The target is a DUF934 domain-containing protein from Gammaproteobacteria.

Target sequence: MPKLIKDGILTQNEWQWLVTDEAAPSAEALETGKWIVPFSVYLTLKSEGLGNAKNLGVWLASADNVQDLAPHLKDLNIVGLNFEKFADGRSFSQARIIREQLDFGGEIRVNGDFYQDQMFYLARSGVNAFLIEDDANSESMIESLSDFSDSYQAACDEPQPLFRRRV

Starting minibinder: SQEEKYKRDGQKHFVYMYKRYKIRKEKGEDISHIVEYLKEQAPKIAEQIGAKNYDKIKELAKNKKYEEAFDILVKELIEYLKENQ

A model of the two together, with the target as the first chain:
């Protein structure tokens, strides 16, 4: 299981991330584990009356329409965002929409092709949980989020783009 | 529109990553992943904003003067973002 940085702290990861094209978890797997599944799989499981907020979360690909998630957020404690390619800005917008427009208070977790340099920007966009490789330097990554606390407070008090504060 | 929000977020992210590039370079840290990002995204960003110095940026990149190309692009991008808030 990959390591987790949540709310700036190295944390035990209890959730299994179902990758694209893997078989959906069975009812038994949901009873004994916690799963974050692609949105299409989530809809299928929910239509079958399976899962709840304690054992079933959803993740979005960058191409998924984040507004389709809105009616389901009451039933979720965790939403994942998958970075297929680190250059794709759609995942940053998804995080901001989920956190700010849709007022989701749960965990927003990122997985996939992101770099440490992006973690501060992701946190400013509303992400609070990061799946990282077992051999990653978690101390360095946590330190990179220190600027987040200062910039996050400034953004709340003065909503300026990050590049203006540094230029 | 949602498409325009995505473009704008990508443009803001480009500026942020260029600042990260400068910081790592000043500290002597590895910049290879950021340079790869900037090189891949720069043509898309230049097209999206209708960069006035597009030909100069392209020529500098062709001559492997990437930092000079990125400096010009980022300057135009910052101005573009101010005008299109």
């Amino acid at each position: 299981m990959p390591k987790l940085i949540k709310d700036g702290i190295l944390t035990q990861n209890e959730w299994q991330w179902l990758v694209t094209d893997e078989a959906a978890p069975s009812a038994e797997a949901l009873e004994t584990g916690k799963w974050i599944v692609p949105f299409s799989v989530y809809l299928t499981l929910k239509s079958e009356g399976l899962g709840n907020a304690k054992n079933l979360g959803v993740w979005l690909a960058s191409a998924d329409n984040v507004q389709d998630l809105a009616p389901h957020l009451k039933d979720l404690n965790i939403v994942g965002l998958n970075f297929e390619k680190f250059a794709d800005g759609r995942s940053f917008s998804q995080a901001r929409i989920i956190r700010e427009q849709l007022d989701f208070g749960g965990e927003i977790r990122v997985n996939g092709d992101f770099y440490q340099d992006q973690m501060f920007y992701l946190a400013r966009s509303g992400v609070n949980a990061f799946l990282i490789e077992d051999d990653a330097n978690s101390e360095s990554m946590i330190e990179s989020l220190s600027d987040f606390s200062d910039s996050y407070q400034a953004a709340c008090d003065e909503p300026q783009p990050l590049f203006r504060r540094r230029v | 529109s949602q498409e325009e929000k995505y473009k704008r977020d990508g443009q803001k992210h480009f500026v942020y990553m260029y600042k990260r590039y400068k910081i790592r370079k000043e500290k002597g840290e590895d910049i290879s992943h950021i340079v790869e990002y900037l090189k891949e995204q720069a043509p898309k960003i230049a097209e999206q904003i209708g960069a006035k110095n597009y030909d100069k940026i392209k020529e500098l990149a062709k001559n492997k003067k990437y930092e000079e190309a990125f400096d010009i692009l980022v300057k135009e991008l910052i101005e573009y973002l101010k005008e299109n808030q």

All structures and binding effects described here come from computation rather than experiment.

## Step 1: Y6I

Y6, in the binder's first helix, rests against target R90 and S93. Swapping it for isoleucine leaves the modelled interaction essentially unchanged, so the starting design remains the current lead. I6 touches the same residues, and binder Y16 gains contact with target Y152. The aromatic ring at position 6 appears dispensable.

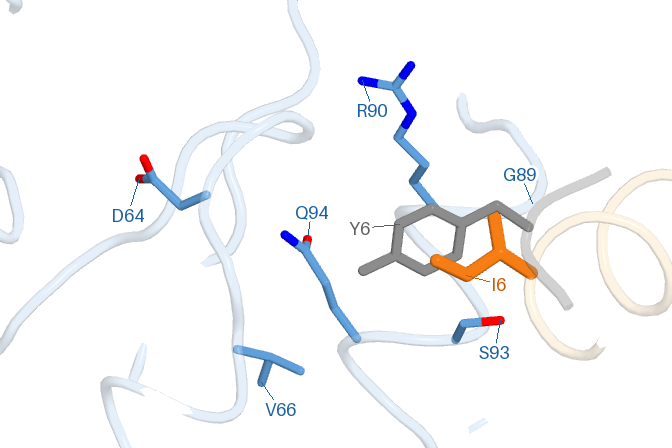
Y6I near target R90 and S93, with the old side chain gray, the new one orange and target residues blue. Throughout, dashed lines are the polar contacts of just the one model drawn; only those that persist from model to model count as bonds in the text.

## Step 2: Y16L/R24K

In helix 1, binder Y16 hydrogen-bonds to the backbone of target D117 and lies against F120 and Y121, while binder R24 forms a salt bridge with D117. The double swap is far inferior by the score and is dropped. The variant cannot be placed reliably on the target. Leucine's lack of a ring and hydroxyl may be responsible, as may lysine's shorter reach.

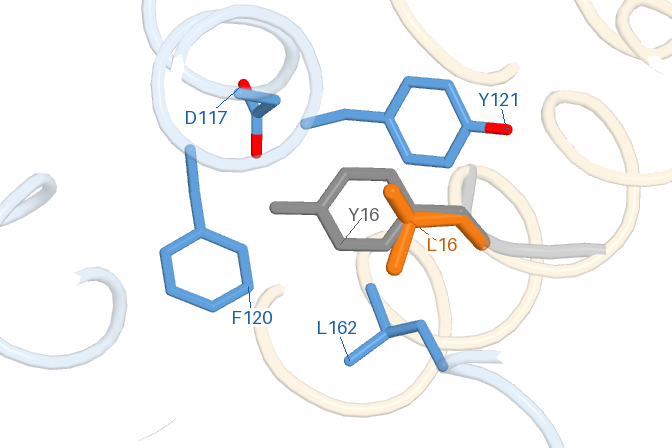
Y16L overlaid on the earlier pose, near target D117, F120 and Y121.

## Step 3: Y16H/R20E

Binder Y16 and R20, one helical turn apart, both engage target D117, R20 through a salt bridge. With histidine and glutamate in their places, the modelled interaction gets much weaker, and the lead stands. No dependable binding mode emerges. Repulsion between the glutamate and D117 is plausible, but cannot be separated from the loss of tyrosine.

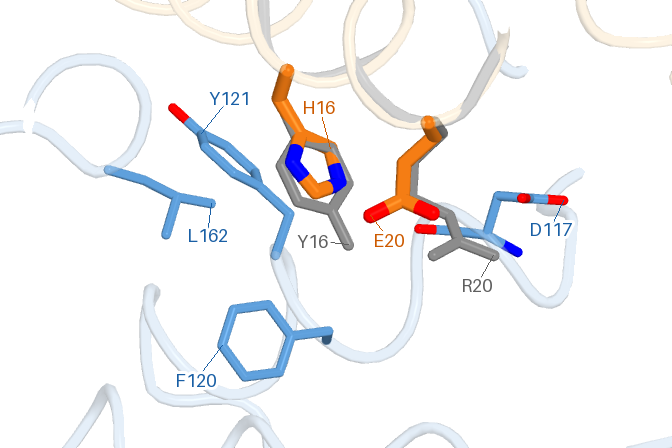
Y16H/R20E overlaid on the earlier pose, near target D117, F120 and Y121.

## Step 4: D9G

Binder D9, in helix 1, makes a hydrogen bond to target S93 and a salt bridge with R96. Glycine here is predicted to destabilize the complex severely and is not kept. The binder's placement becomes uncertain, probably because glycine supplies neither interaction and may also loosen the helix.

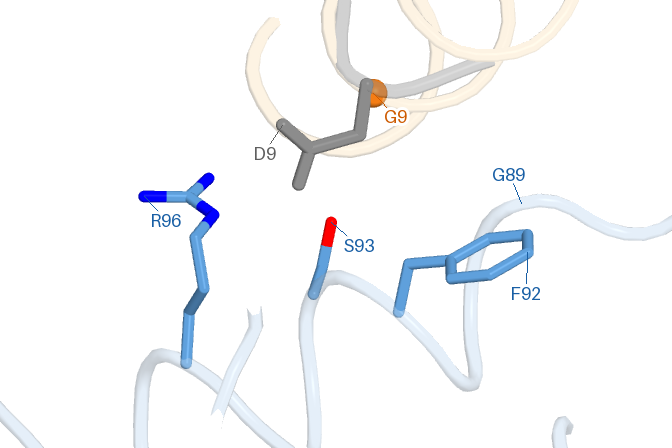
D9G overlaid on the earlier pose, near target S93 and R96.

## Step 5: H33K

In helix 2, binder H33 touches target Y115 and hydrogen-bonds to D117. With lysine, the modelled interaction gets stronger, and H33K becomes the current lead. The binder shifts: K33 gives up the hydrogen bond and lies against target F86 and Y115, while binder I34 also reaches Y115. Lysine's flexible hydrocarbon stem may suit this aromatic patch better than a compact ring does.

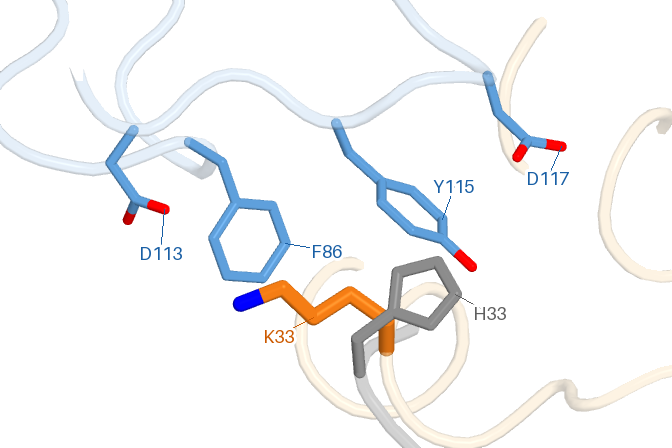
H33K beside target F86, Y115 and D117.

## Step 6: K5E

Binder K5, early in helix 1, only grazes target S93 and R96. Reversing its charge is predicted to stabilize the complex, so K5E joins H33K in the lead. E5 forms a salt bridge with target R96 and a hydrogen bond to Q101. The gain likely comes from replacing a like charge near the arginine with a complementary one.

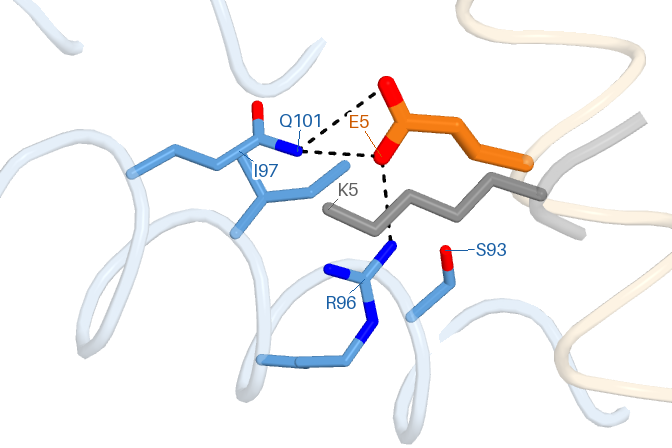
K5E beside target R96, I97 and Q101.

## Step 7: Q2D/Y16M

Binder Q2 brushes target N65, V66 and Q67, whereas binder Y16 is well seated against target D117, F120 and Y121. The paired swap proves far inferior by the score and is discarded. No trustworthy arrangement is found. Given tyrosine's closer contacts, Y16M is the likelier cause, though this step alone cannot establish that.

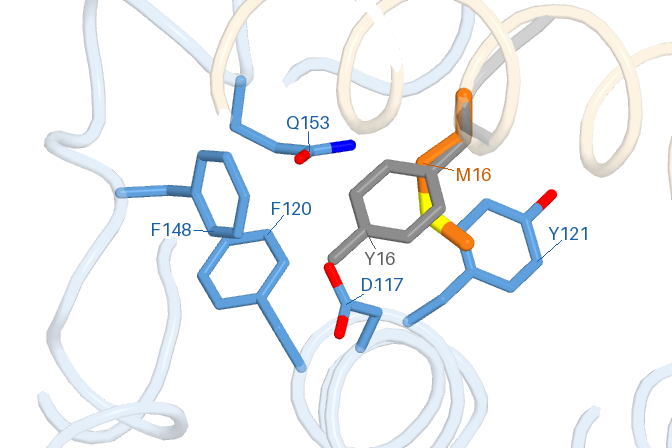
Y16M overlaid on the earlier pose, near target D117, F120 and Y121.

## Step 8: H13Y

Binder H13, midway along helix 1, sits among target F92, Q118 and Y121. Tyrosine makes the modelled interaction weaker, so histidine stays. Y13 still touches both rings and hydrogen-bonds to Q118. Elsewhere, binder R24 reaches target Y115 and binder K33 pairs with target D113, while binder E40 leaves target A87. These contacts do not clearly explain the decline; the larger ring may fit less comfortably.

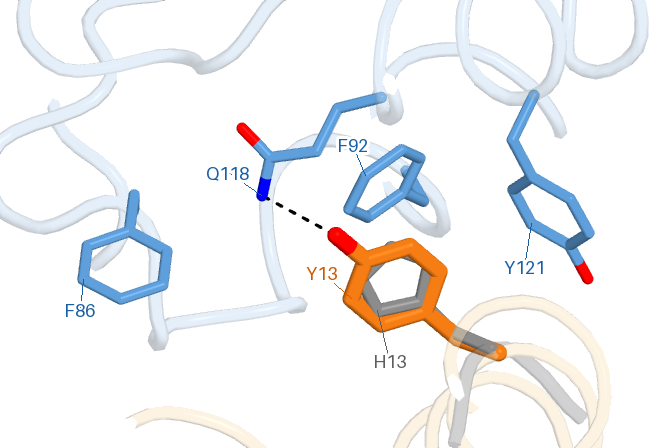
H13Y among target F92, Q118 and Y121.

## Step 9: Y16M

Binder Y16, the partner of target D117, F120 and Y121, now changes to methionine alone. The swap is predicted to destabilize the complex greatly and is rejected. Again there is no reliable placement, so Y16M is enough to account for step 7. Presumably methionine replaces neither the flat ring nor its hydrogen bond.

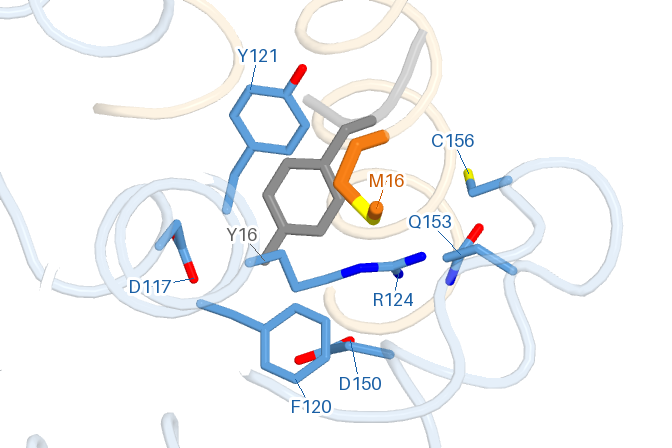
Y16M near target D117, F120 and Y121.

## Step 10: Q2D

The other half of that pair changes binder Q2, at the fringe of target N65, V66 and Q67. By the score, the variant is level with the current lead, which is retained. D2 remains peripheral as the binder shifts. Binder E3 pairs with target R90 and binder K19 meets target Y152, but binder D9 loses its packing against target R96, so gains and losses may cancel.

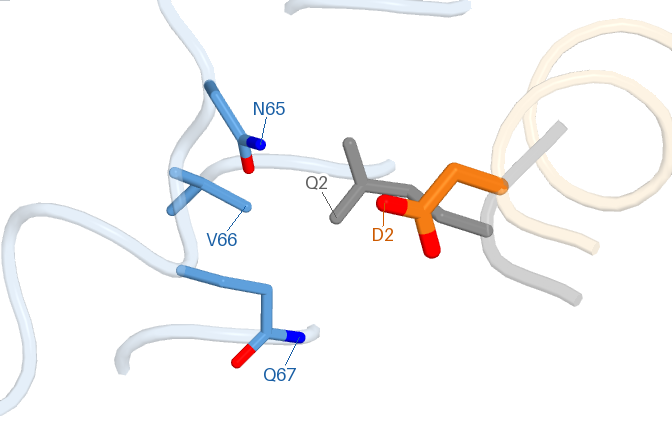
Q2D near target N65, V66 and Q67.

## Step 11: R20Y

In the lead, binder R20 lies against target F148 and forms its salt bridge with D117. The modelled interaction gets far weaker with tyrosine, and arginine is kept. Y20 touches both residues and even hydrogen-bonds to D117, which suggests that a neutral hydrogen bond is a poor substitute for the charge pair.

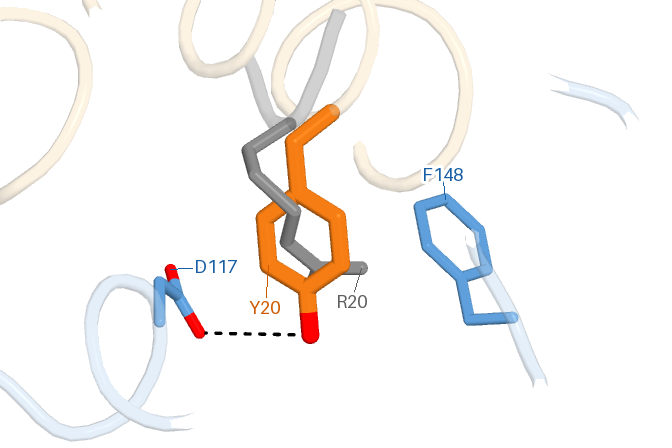
R20Y beside target D117 and F148.

## Step 12: E5R/R20E

Binder E5 pairs with target R96, and binder R20 with target D117. Reversing both charges gives a design far inferior by the score, which is set aside. It has no well-defined bound position. Each swap would bring like charges together, a probable source of harm, although their separate shares are unknown.

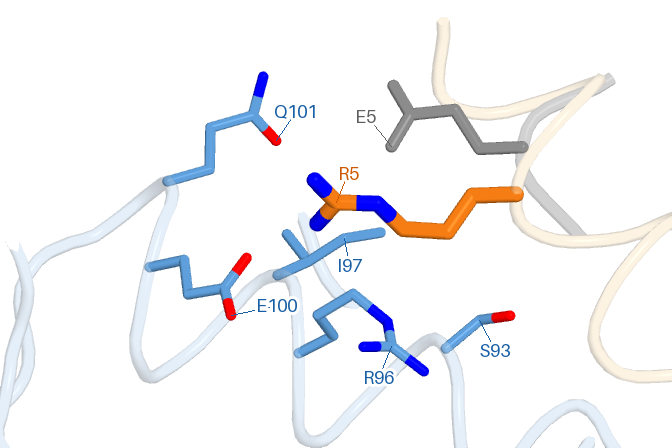
E5R near target R96, E100 and Q101.

## Step 13: I23S/Y37W

Binder I23, in helix 1, touches target F148, and binder Y37, in helix 2, covers target loop residues F86 and A87. Together the swaps leave predicted stability about the same and are not adopted. S23 has no lasting contact, while W37 meets target F86 and Y115 and hydrogen-bonds to the K85 backbone. The binder shifts, bringing its E40 and Q41 onto target F86 but losing some packing by its D9, K33 and I34. These changes may offset one another.

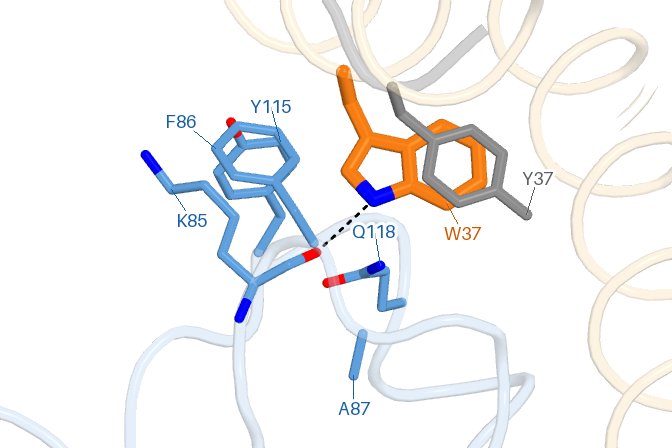
Y37W beside target K85, F86 and Y115.

## Step 14: Y16H/E36M

Binder Y16 spans target D117, F120 and Y121, and binder E36, in helix 2, leans on target F86. This pair is predicted to destabilize the complex, leaving the lead unchanged. H16 preserves the backbone hydrogen bond and touches target Y121 and Y152, but not F120; M36 makes no consistent contact. The hydrogen bond alone may be insufficient at position 16, though either swap could contribute.

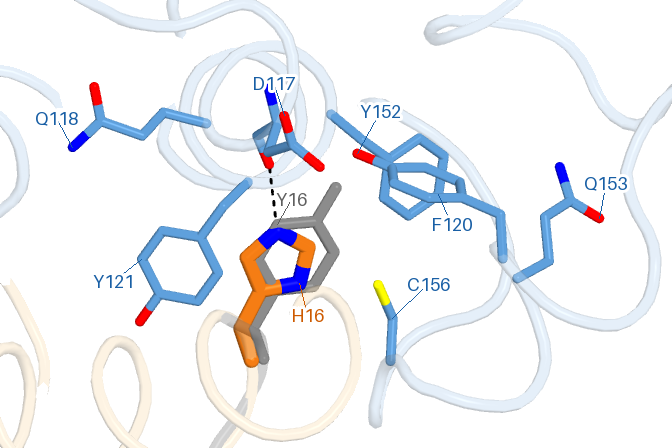
Y16H among target D117, F120, Y121 and Y152.

## Step 15: K33L/I34W

Binder K33 contacts target F86 and Y115, and its neighbor I34 contacts target Y115 and D117. With leucine and tryptophan, the modelled interaction gets much weaker, and neither is kept. Both positions hold their partners, and W34 adds F86. However, binder H13 and M17 trade target Q118 for A87 and F86 respectively, and binder Y16 loses target F120. Added bulk on helix 2 may be unseating helix 1.

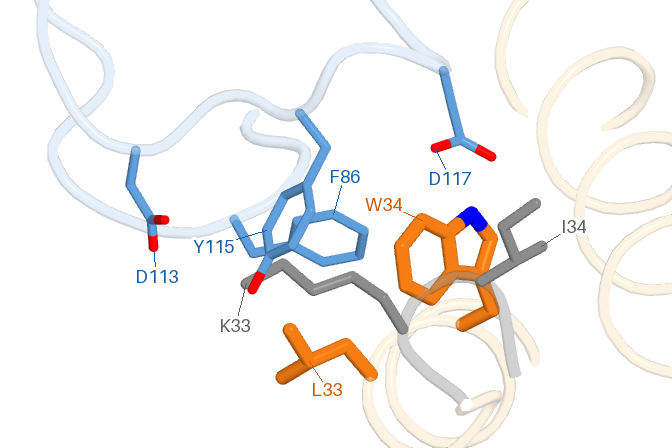
K33L/I34W beside target F86, Y115 and D117.

## Step 16: R20K

Binder R20, which engages target D117 and F148, changes to another positive residue. Lysine is inferior by the score, so R20 remains. K20 still touches D117, but forms its salt bridge with target D147 and loses F148. Since the penalty is smaller than with tyrosine, charge seems to help, with arginine's reach and flat tip adding something further.

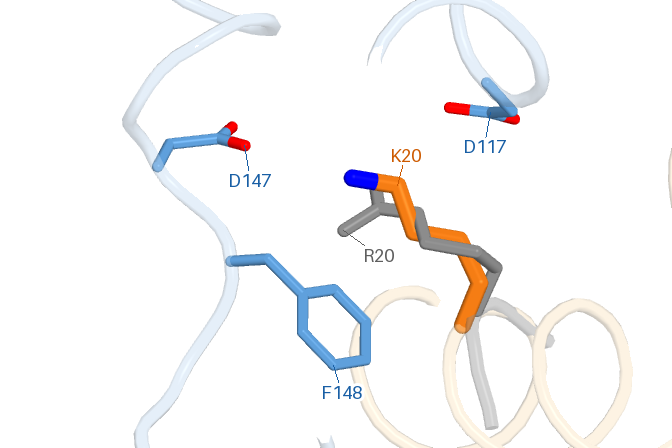
R20K among target D117, D147 and F148.

## Step 17: Q2L/K12D

Both binder residues make only glancing contact from helix 1, Q2 with target N65, V66 and Q67, and K12 with target Y121. The double swap is superior by the score and becomes the current lead. L2 settles against N65, D12 hydrogen-bonds to Y121, and binder K19 gains target A155. Firmer contacts at the rim probably explain the gain, but neither swap can be credited alone.

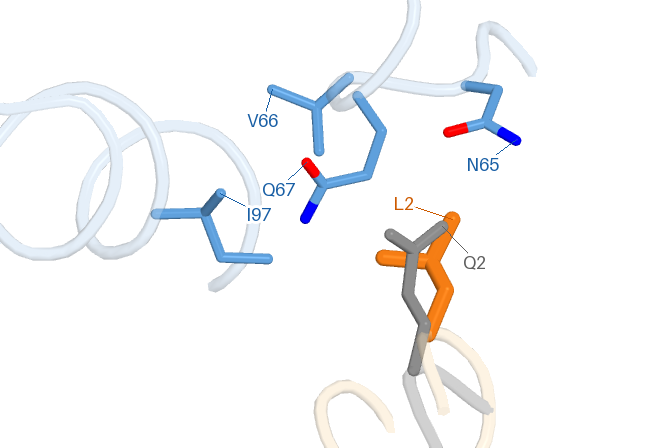
Q2L near target N65, V66 and Q67.

## Step 18: Y16M

In the new lead, binder Y16 bonds to the target's D117 backbone and touches F120, Y121 and F148. Methionine makes the modelled interaction weaker and is not adopted. M16 retains only Y121. Binder D12 also loses its hydrogen bond, and binder K19 and I23 part from target A155 and F148 respectively, suggesting that tyrosine helps seat this whole stretch of helix.

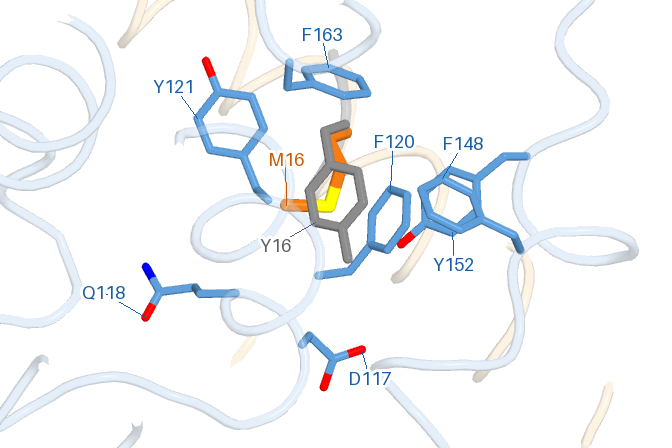
Y16M among target D117, F120, Y121 and F148.

## The resulting design

The best design overall is the lead from step 17. It carries Q2L/K5E/K12D/H33K, is far superior to the start by the score, and has a confidently predicted interface.

Final sequence: SLEEEYKRDGQDHFVYMYKRYKIRKEKGEDISKIVEYLKEQAPKIAEQIGAKNYDKIKELAKNKKYEEAFDILVKELIEYLKENQ

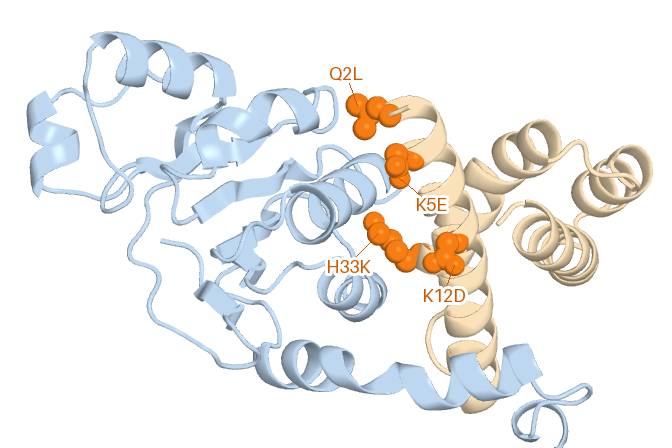
The final complex, with the target pale blue, the binder pale orange and the Q2L/K5E/K12D/H33K side chains as orange spheres.

The predictions favor a binder whose first helix matches two charged sites on the target. Acidic residues at binder positions 5 and 9 face target R96, while arginines at 20 and 24 face target D117, with the evidence clearer for R20. Between them, the models prefer histidine to tyrosine at 13, and tyrosine at 16, where it combines a backbone hydrogen bond with aromatic packing against target F120 and Y121.

On helix 2, they favor K33 with I34 against the target's F86 and Y115 patch, and at the rim, binder L2 together with D12. Binder position 6 tolerates isoleucine, and I23S/Y37W is tolerated as a pair. The predictions argue against glycine at 9, replacing Y16 or R20, placing like charges opposite target R96 and D117, and the bulky K33L/I34W combination.